# Side-chain replacements in a minibinder against bacterial phosphoglycerate mutase

The binder covered a broad surface of bacterial phosphoglycerate mutase: a helical face with both charged and nonpolar side chains, a strand and loops near the C-terminus, and a pocket lined with arginines and tryptophans.

Target sequence: MKKTLHLFRHGETDWNAIRRLQGHTDIPLNDEGRKQARGLQKYFAENPVDVFYSSDLKRAHETAQLANFVLQKPLTTSPELRESFLGDLEGKTRDEVFVLYGEEDWQRWSSVRAEDADFCLPGAESSRETVSRVLRFLTRFCQEHDFTSAGICTHGLVMRRLLHSLNPELKSLIAVPNCRVYPITYDLELKKFHFNHSE

Starting binder, a helical protein of 87 residues: QGFLDPEELNLSPEERRERFKQRQAKFRIYYLAAKKQLLEAGEEAEEQLEELEEFWEEYQGITPEEDRKQYLSGGFPTEEEIEDTLY

Folding the sequences together gives this model.
């Protein structure tokens, strides 16, 4: 028996538009982000779910509210679905991070390779920490709740790190545009998540 | 991109059209339930009701071919799309 989780990224914010790292900084959706989020209504019309969960950050919560507009299923927030904690990186652009830490450290921080799993910039979560936190929540959610499918609104770096951890065979980095949806499955008997993705 | 049931890709055109109609019929039930709740909420929900009706009108215009195209279109992500994930 298995459950389906439709993981989706929040809509655009003004900091997305200017490529500033957000992390736990609570930037709300912009107008384009709300338009993108309303587009999820069609997705969930074709893929109805029993329940929604979202990060408690405004951009994710509002995206889930808009995605849930027609279905009106129970929607709950959790801080366990927040973006990777970025510490001192919050508010910075790539160029600013290059000045502070160098391009090599940026590449390692943004990497999904196993040898970089414990790498972190000062104050930031590593890939392993992000994946462990989110998998712990999603596992508990799948085991303790009665549903067949759910919509899960979270963040870009969370989704990239998680999806690559579930499918190490992927040869290219997963792109997670705003409001992009990636379904994953949980096998209750095996107690294991699966992500199948054709490139 | 990434959501279409693999079995659906192997279906005949007639079988795909039938599945599309079944999804639309199921979704109409949710739409009618949402509409009922907004009507019962009265004047306070008028803006939400207008938004729901605009969505429904747009959704009804989607053909089976357009729906399939949305799920089957895919290419390699651009470097920009890959980078945008980080922000």
């Amino acid at each position: 028996m298995k459950k389906t989780l439709h993981l989706f990224r929040h809509g655009e914010t003004d900091w997305n538009a200017i490529r500033r790292l957000q992390g736990h900084t609570d930037i709300p959706l912009n107008d384009e982000g709300r338009k993108q989020a309303r587009g999820l209504q069609k997705y969930f019309a074709e893929n109805p779910v029993d329940v929604f969960y979202s990060s408690d950050l405004k951009r994710a919560h509002e995206t889930a509210q808009l995605a849930n507009f027609v279905l009106q299923k129970p929607l709950t927030t959790s801080p366990e679905l927040r973006e990777s904690f970025l510490g001192d990186l919050e508010g910075k652009t790539r160029d600013e991070v290059f000045v502070l830490y160098g391009e090599e450290d940026w590449q390692r921080w943004s990497s999904v390779r196993a040898e970089d799993a414990d790498f972190c910039l000062p104050g930031a979560e590593s890939s392993r920490e992000t994946v462990s936190r989110v998998l712990r929540f999603l596992t508990r959610f799948c085991q303790e709740h009665d549903f067949t499918s759910a919509g899960i609104c979270t963040h870009g770096l969370v989704m990239r790190r998680l999806l690559h951890s579930l499918n190490p065979e992927l040869k290219s980095l997963i792109a997670v545009p705003n409001c992009r949806v990636y379904p994953i499955t949980y096998d209750l008997e095996l107690k294991k998540f699966h992500f199948n993705h054709s490139e | 991109q990434g959501f279409l049931d693999p079995e659906e890709l192997n279906l005949s055109p007639e079988e795909r059209r039938e599945r599309f109609k079944q999804r639309q019929a199921k979704f109409r039930i949710y739409y009618l339930a949402a509409k009922k709740q907004l009507l019962e909420a009265g004047e306070e929900a008028e803006e939400q009701l207008e938004e729901l009706e605009e969505f429904w009108e747009e959704y009804q215009g989607i053909t089976p071919e357009e729906d399939r195209k949305q799920y089957l279109s895919g290419g390699f992500p651009t470097e920009e799309e890959i980078e945008d994930t980080l922000y």

All structures and binding changes were computed, and none was checked by experiment. Each design made one replacement in the parent sequence, meaning the best binder up to that point, and was compared with it.

## p.Gln48Met

Gln48, in the binder's third helix, lay against target Phe69. With methionine there, predicted affinity was essentially unchanged, and glutamine stayed. Methionine met the same ring, suggesting that either side chain could supply this contact.

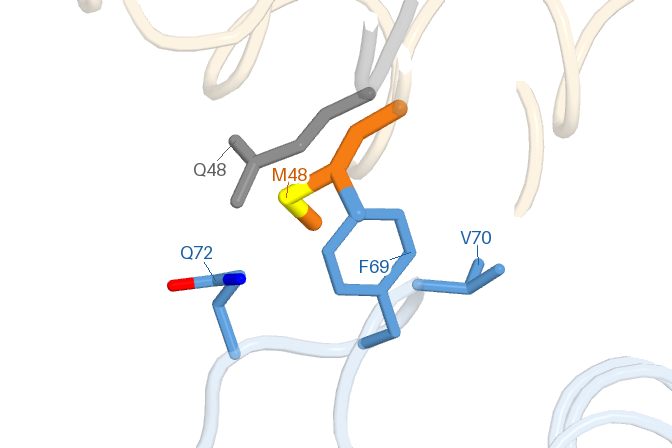
Overlay of p.Gln48Met, with the old side chain gray, the new one orange, and target Phe69, Val70 and Gln72 blue. These views use one predicted model apiece and draw its polar contacts as dashes; the text goes by what most predictions agree on, which may be fewer bonds.

## p.Tyr87Glu

The binder's C-terminal Tyr87 nestled among target Arg19, Arg20, Leu21 and Trp106, its backbone hydrogen-bonded to target Asn16 and Gln22. Glutamate was predicted to impair binding and was not kept. The model could not place this design reliably, so its contacts were unknown. Possibly a negative charge, even near arginines, could not substitute for the ring's broad surface.

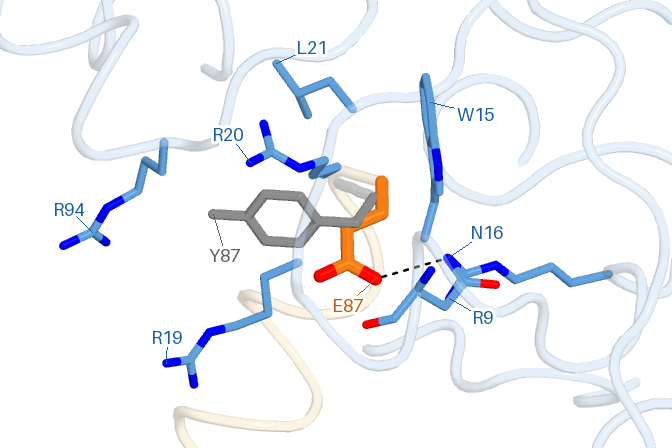
The site of p.Tyr87Glu, with target Asn16, Arg19, Arg20 and Leu21.

## p.Leu4Tyr

Leu4, in the binder's N-terminal loop, had no lasting contact with the target. The tyrosine design was predicted to bind better and became the parent sequence. Its ring lay against target Tyr182 and His197, with hydrogen bonds to His197 and the Ser198 backbone. Binder Gln1 and Gly2 also gained main-chain hydrogen bonds to target Asn178 and Val181, so the tyrosine probably anchored the whole loop.

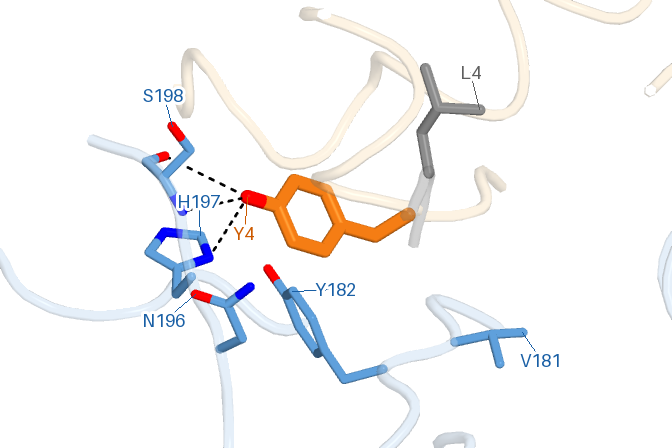
Overlay of p.Leu4Tyr beside target Tyr182, His197 and Ser198.

## p.Asp67Arg

In the binder's fourth helix, Asp67 formed a salt bridge with target Lys42 but sat near the like charge of target Glu46. Predicted affinity fell with arginine, and aspartate was retained. Arginine paired with Glu46 instead, while binder Gln1 and Gly2 lost their main-chain bonds. Pairing with the lysine from this position may have mattered more than relieving the repulsion.

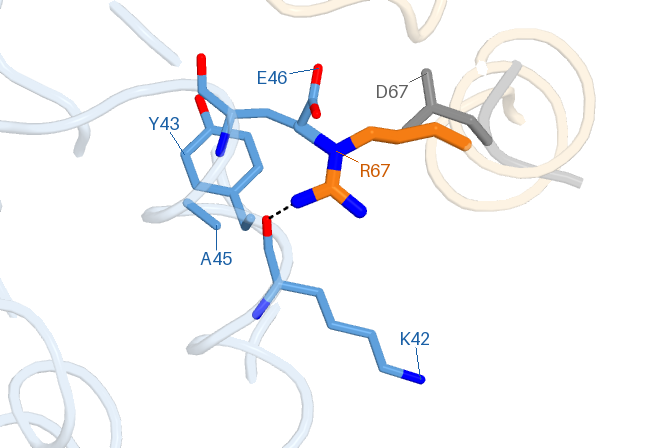
Close-up of p.Asp67Arg with target Lys42 and Glu46.

## p.Thr85Ser

Thr85, in the binder's fifth helix, touched target Gly156, Arg160 and Val176, hydrogen-bonding to Arg160 and the Val176 backbone. By the model, the serine design was less likely to bind, and it was dropped. Serine lost both hydrogen bonds, gained a main-chain bond to target Leu157, and the binder shifted. Threonine's methyl group probably helped fill the site and orient the hydroxyl.

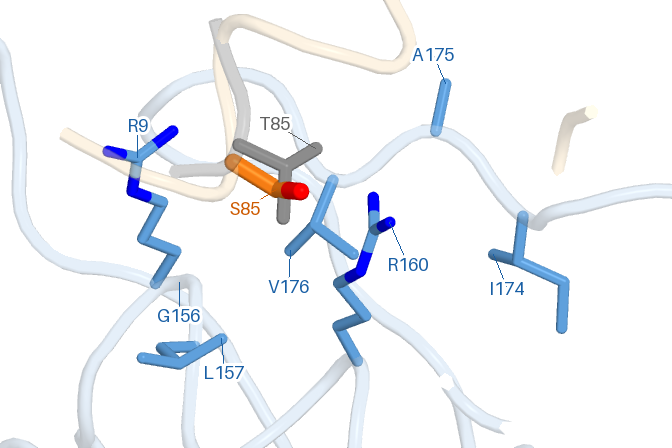
Target Gly156, Leu157, Arg160 and Val176 around p.Thr85Ser.

## p.Tyr4Gln

Binder Tyr4 rested on target Tyr182 and His197 and hydrogen-bonded to His197 and Ser198. Glutamine was predicted to bind worse, leaving the parent sequence unchanged. It only grazed target Ser198, and binder Pro6 lost its contact with target Asn196. A polar group without the ring apparently could not hold the loop.

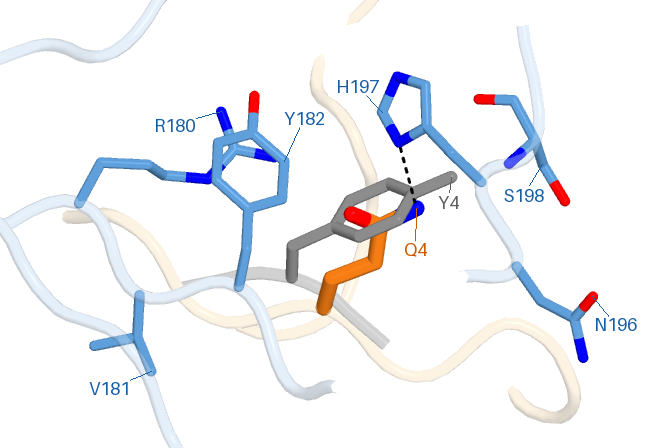
View of p.Tyr4Gln with target Tyr182, His197 and Ser198.

## p.Phe3Tyr

Phe3, in the same binder loop, leaned on target Tyr43. Tyrosine was predicted to improve binding and was carried forward. It kept that contact, reached target Val181, and hydrogen-bonded to the backbone of target Gly39 and Tyr43. The hydroxyl likely added polar anchoring without sacrificing the ring's fit.

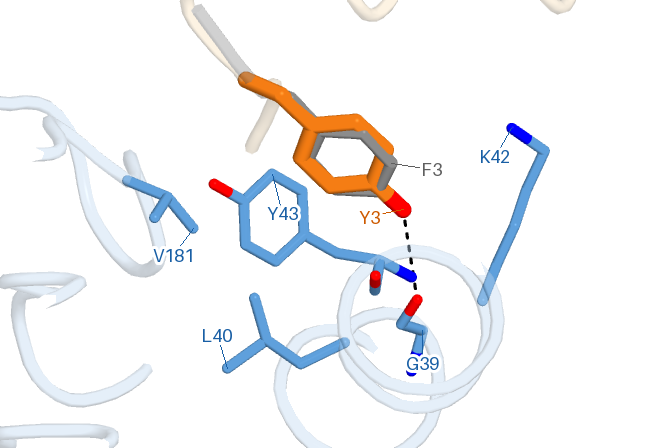
Close-up of p.Phe3Tyr among target Gly39, Tyr43 and Val181.

## p.Pro6Ser

Pro6, in the binder's first helix, sat against target Asn196. Serine lowered predicted affinity, so proline remained. The serine made only glancing contact with target Asn196 and Ser198, and binder Tyr4 lost its hydrogen bond to target His197. Proline's rigid ring may have both supplied contact surface and steadied the preceding loop.

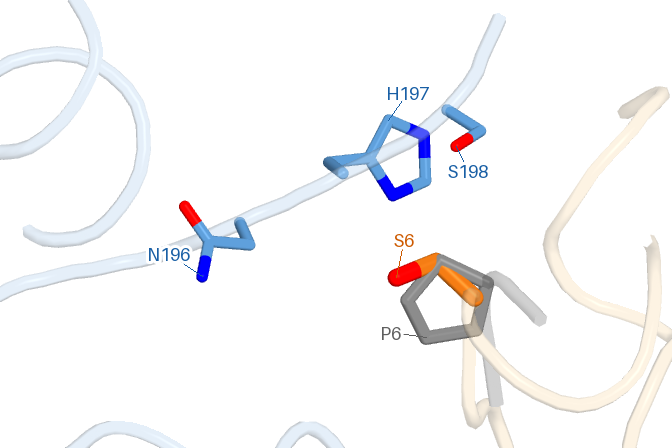
The site of p.Pro6Ser, with target Asn196, His197 and Ser198.

## p.Gln70Glu

From the binder's fourth helix, Gln70 lay along target Lys42 and hydrogen-bonded to it. The glutamate design was predicted to bind far worse and was set aside. A salt bridge to Lys42 replaced those interactions, while binder Lys26, Tyr30 and Glu47 lost contacts on the target's helical face. Partly burying another acid near binder Asp67 may have been costly, although the contacts did not explain so large a decline.

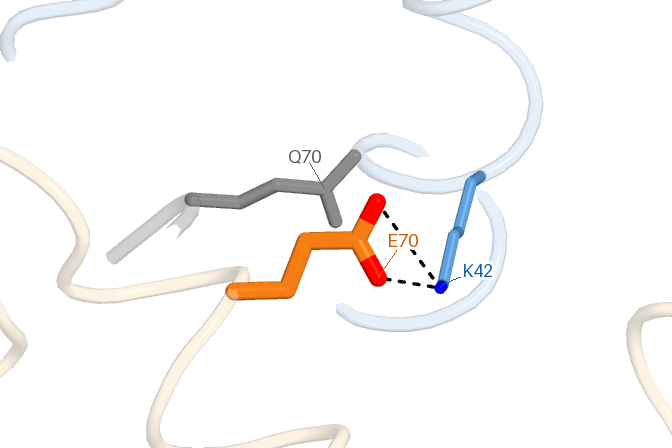
View of p.Gln70Glu beside target Lys42.

## p.Phe55Asp

Phe55, in the binder's third helix, covered target Gln41, Lys42 and Ala45. Predicted affinity fell sharply with aspartate, and phenylalanine was kept. Aspartate found no stable partner, and the contacts of the binder's second helix rearranged. A short, charged side chain presumably could not shield the nonpolar parts of this patch as the ring had.

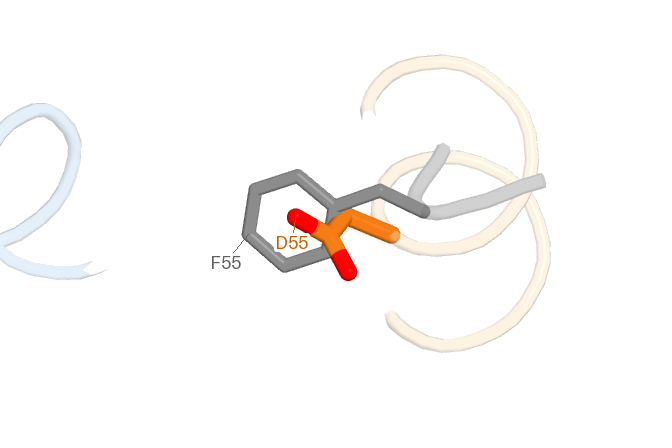
Overlay of p.Phe55Asp, with no target residue near enough to be drawn.

## p.Phe27Ala

In the binder's second helix, Phe27 touched target Ala45. Alanine made the design more likely to bind, by the model, and entered the parent sequence. It still reached Ala45, while binder Lys26 and Tyr30 moved onto target Pro48 and binder Leu52 met target Phe69. Removing bulk may have let the helices settle more comfortably.

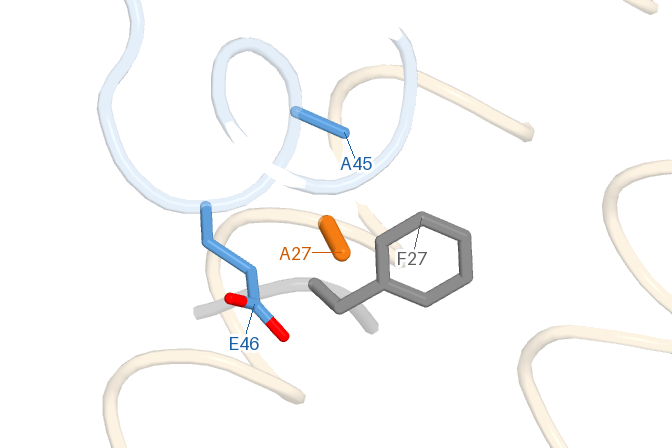
Target Ala45 and Glu46 next to p.Phe27Ala.

## p.Tyr4Leu

In this parent sequence, binder Tyr4 contacted target Tyr182 and His197 and hydrogen-bonded to the backbone of target Val181 and Ser198. Returning to leucine was predicted to impair binding, so tyrosine stayed. Leucine merely brushed target Arg180, and binder Gly2 and Pro6 lost contacts. As with glutamine, the result suggested that this site suited a ring bearing a hydrogen-bonding group.

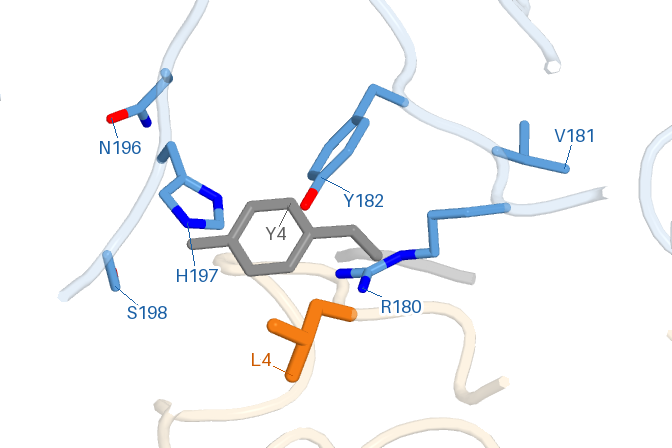
Close-up of p.Tyr4Leu with target Arg180, Tyr182 and His197.

## p.Tyr30Gln

Tyr30, in the binder's second helix, rested against target Pro48 and Leu71. Predicted affinity rose with glutamine, which was carried forward. It preserved both contacts and added target Ala45, and binder Tyr4 regained its hydrogen bond to target His197. The slimmer, flexible side chain perhaps followed this surface more closely than the ring.

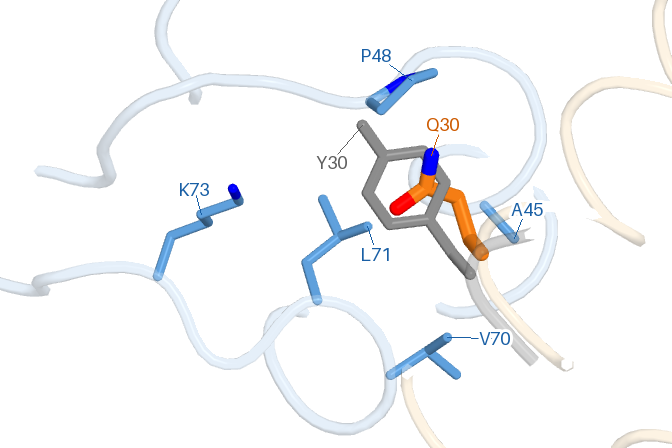
View of p.Tyr30Gln among target Ala45, Pro48 and Leu71.

## p.Gly75Leu

Gly75, in the binder's fourth helix, made no persistent target contact. The leucine design was predicted to bind better and became the parent sequence. Leucine only skimmed target His197 and Ser198, too little to explain the gain. The effect may have been indirect: leucine favors helices more than glycine does, and binder Tyr4 gained contacts with target Pro183 and Phe195.

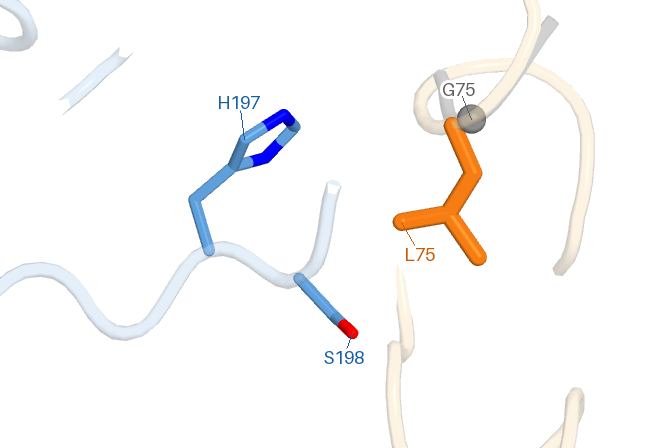
The site of p.Gly75Leu, with target His197 and Ser198.

## p.Ser73Trp

Ser73, also in the binder's fourth helix, lightly touched target Arg180. With tryptophan the design was less likely to bind, by the model, and serine was retained. The large ring engaged Arg180 no more closely, and binder Gln1 lost its backbone hydrogen bond to that arginine. The added bulk may have disturbed the binder's N-terminus.

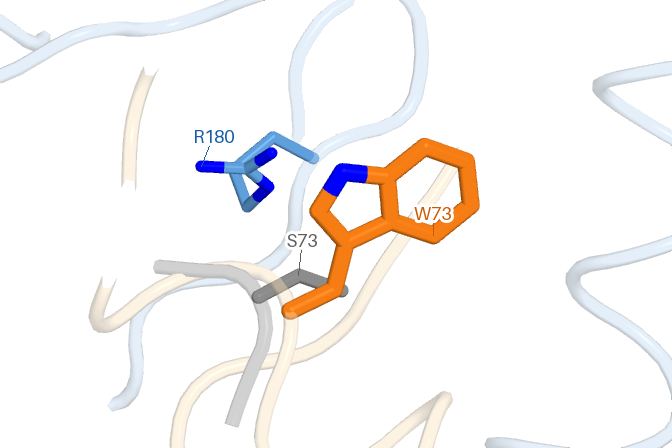
Close-up of p.Ser73Trp near target Arg180.

## p.Gly74Glu

The adjacent binder residue, Gly74, lay just within reach of target Arg180, Tyr182 and His197. Glutamate was predicted to impair binding and was not adopted. It pressed against Arg180 without forming a salt bridge, while binder Gln1 and Gly2 lost their backbone hydrogen bonds to the target strand. It probably competed with the N-terminal loop for this surface.

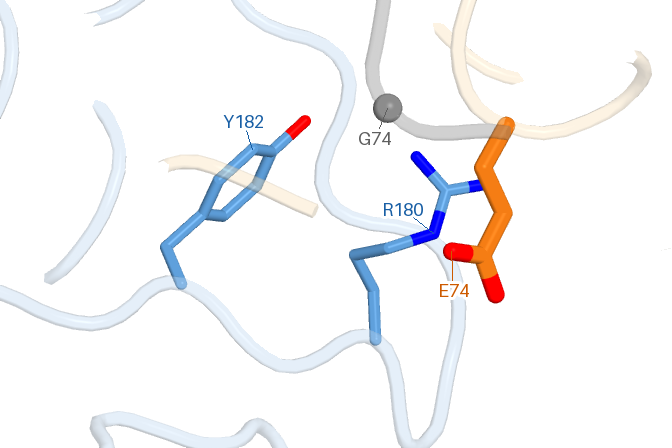
Target Arg180 and Tyr182 beside p.Gly74Glu.

## The combined replacements

The best design carried p.Phe3Tyr, p.Leu4Tyr, p.Phe27Ala, p.Tyr30Gln and p.Gly75Leu, and was predicted to bind far better than the starting binder.

Final sequence: QGYYDPEELNLSPEERRERFKQRQAKARIQYLAAKKQLLEAGEEAEEQLEELEEFWEEYQGITPEEDRKQYLSGLFPTEEEIEDTLY

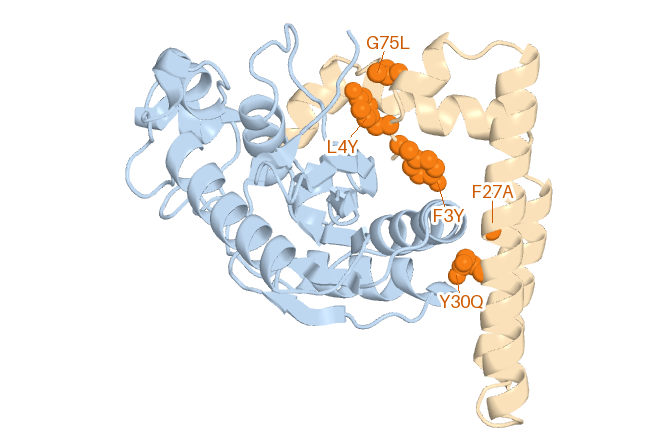
The whole final complex, with the target pale blue, the binder pale orange, and side chains that differ from the start as orange spheres.

## What the predictions favored

Along the target's strand and C-terminal loop, the predictions favored a binder loop anchored by tyrosines at positions 3 and 4, followed by proline at 6. Leucine was preferred to glycine at binder position 75, while the small Ser73 and Gly74 fared better than the larger residues tried.

On the helical face, they favored the binder's aromatic Phe55, with acidic Asp67 and neutral Gln70 around target Lys42. Alanine at binder position 27 and glutamine at 30 were preferred to rings, and position 48 accepted glutamine or methionine. In the pocket, the preferences were for the binder's branched, hydrogen-bonding Thr85 and aromatic Tyr87. Binder Glu83, Asp84 and Leu86 also met the arginines and tryptophans there, but were never varied.

By the model, the changes most worth avoiding were acids at binder positions 55 and 70. Removing the ring at 4 or 87, reversing the charge at 67, trimming Thr85 and crowding the N-terminal loop were also disfavored, and a new salt bridge did not by itself raise predicted affinity.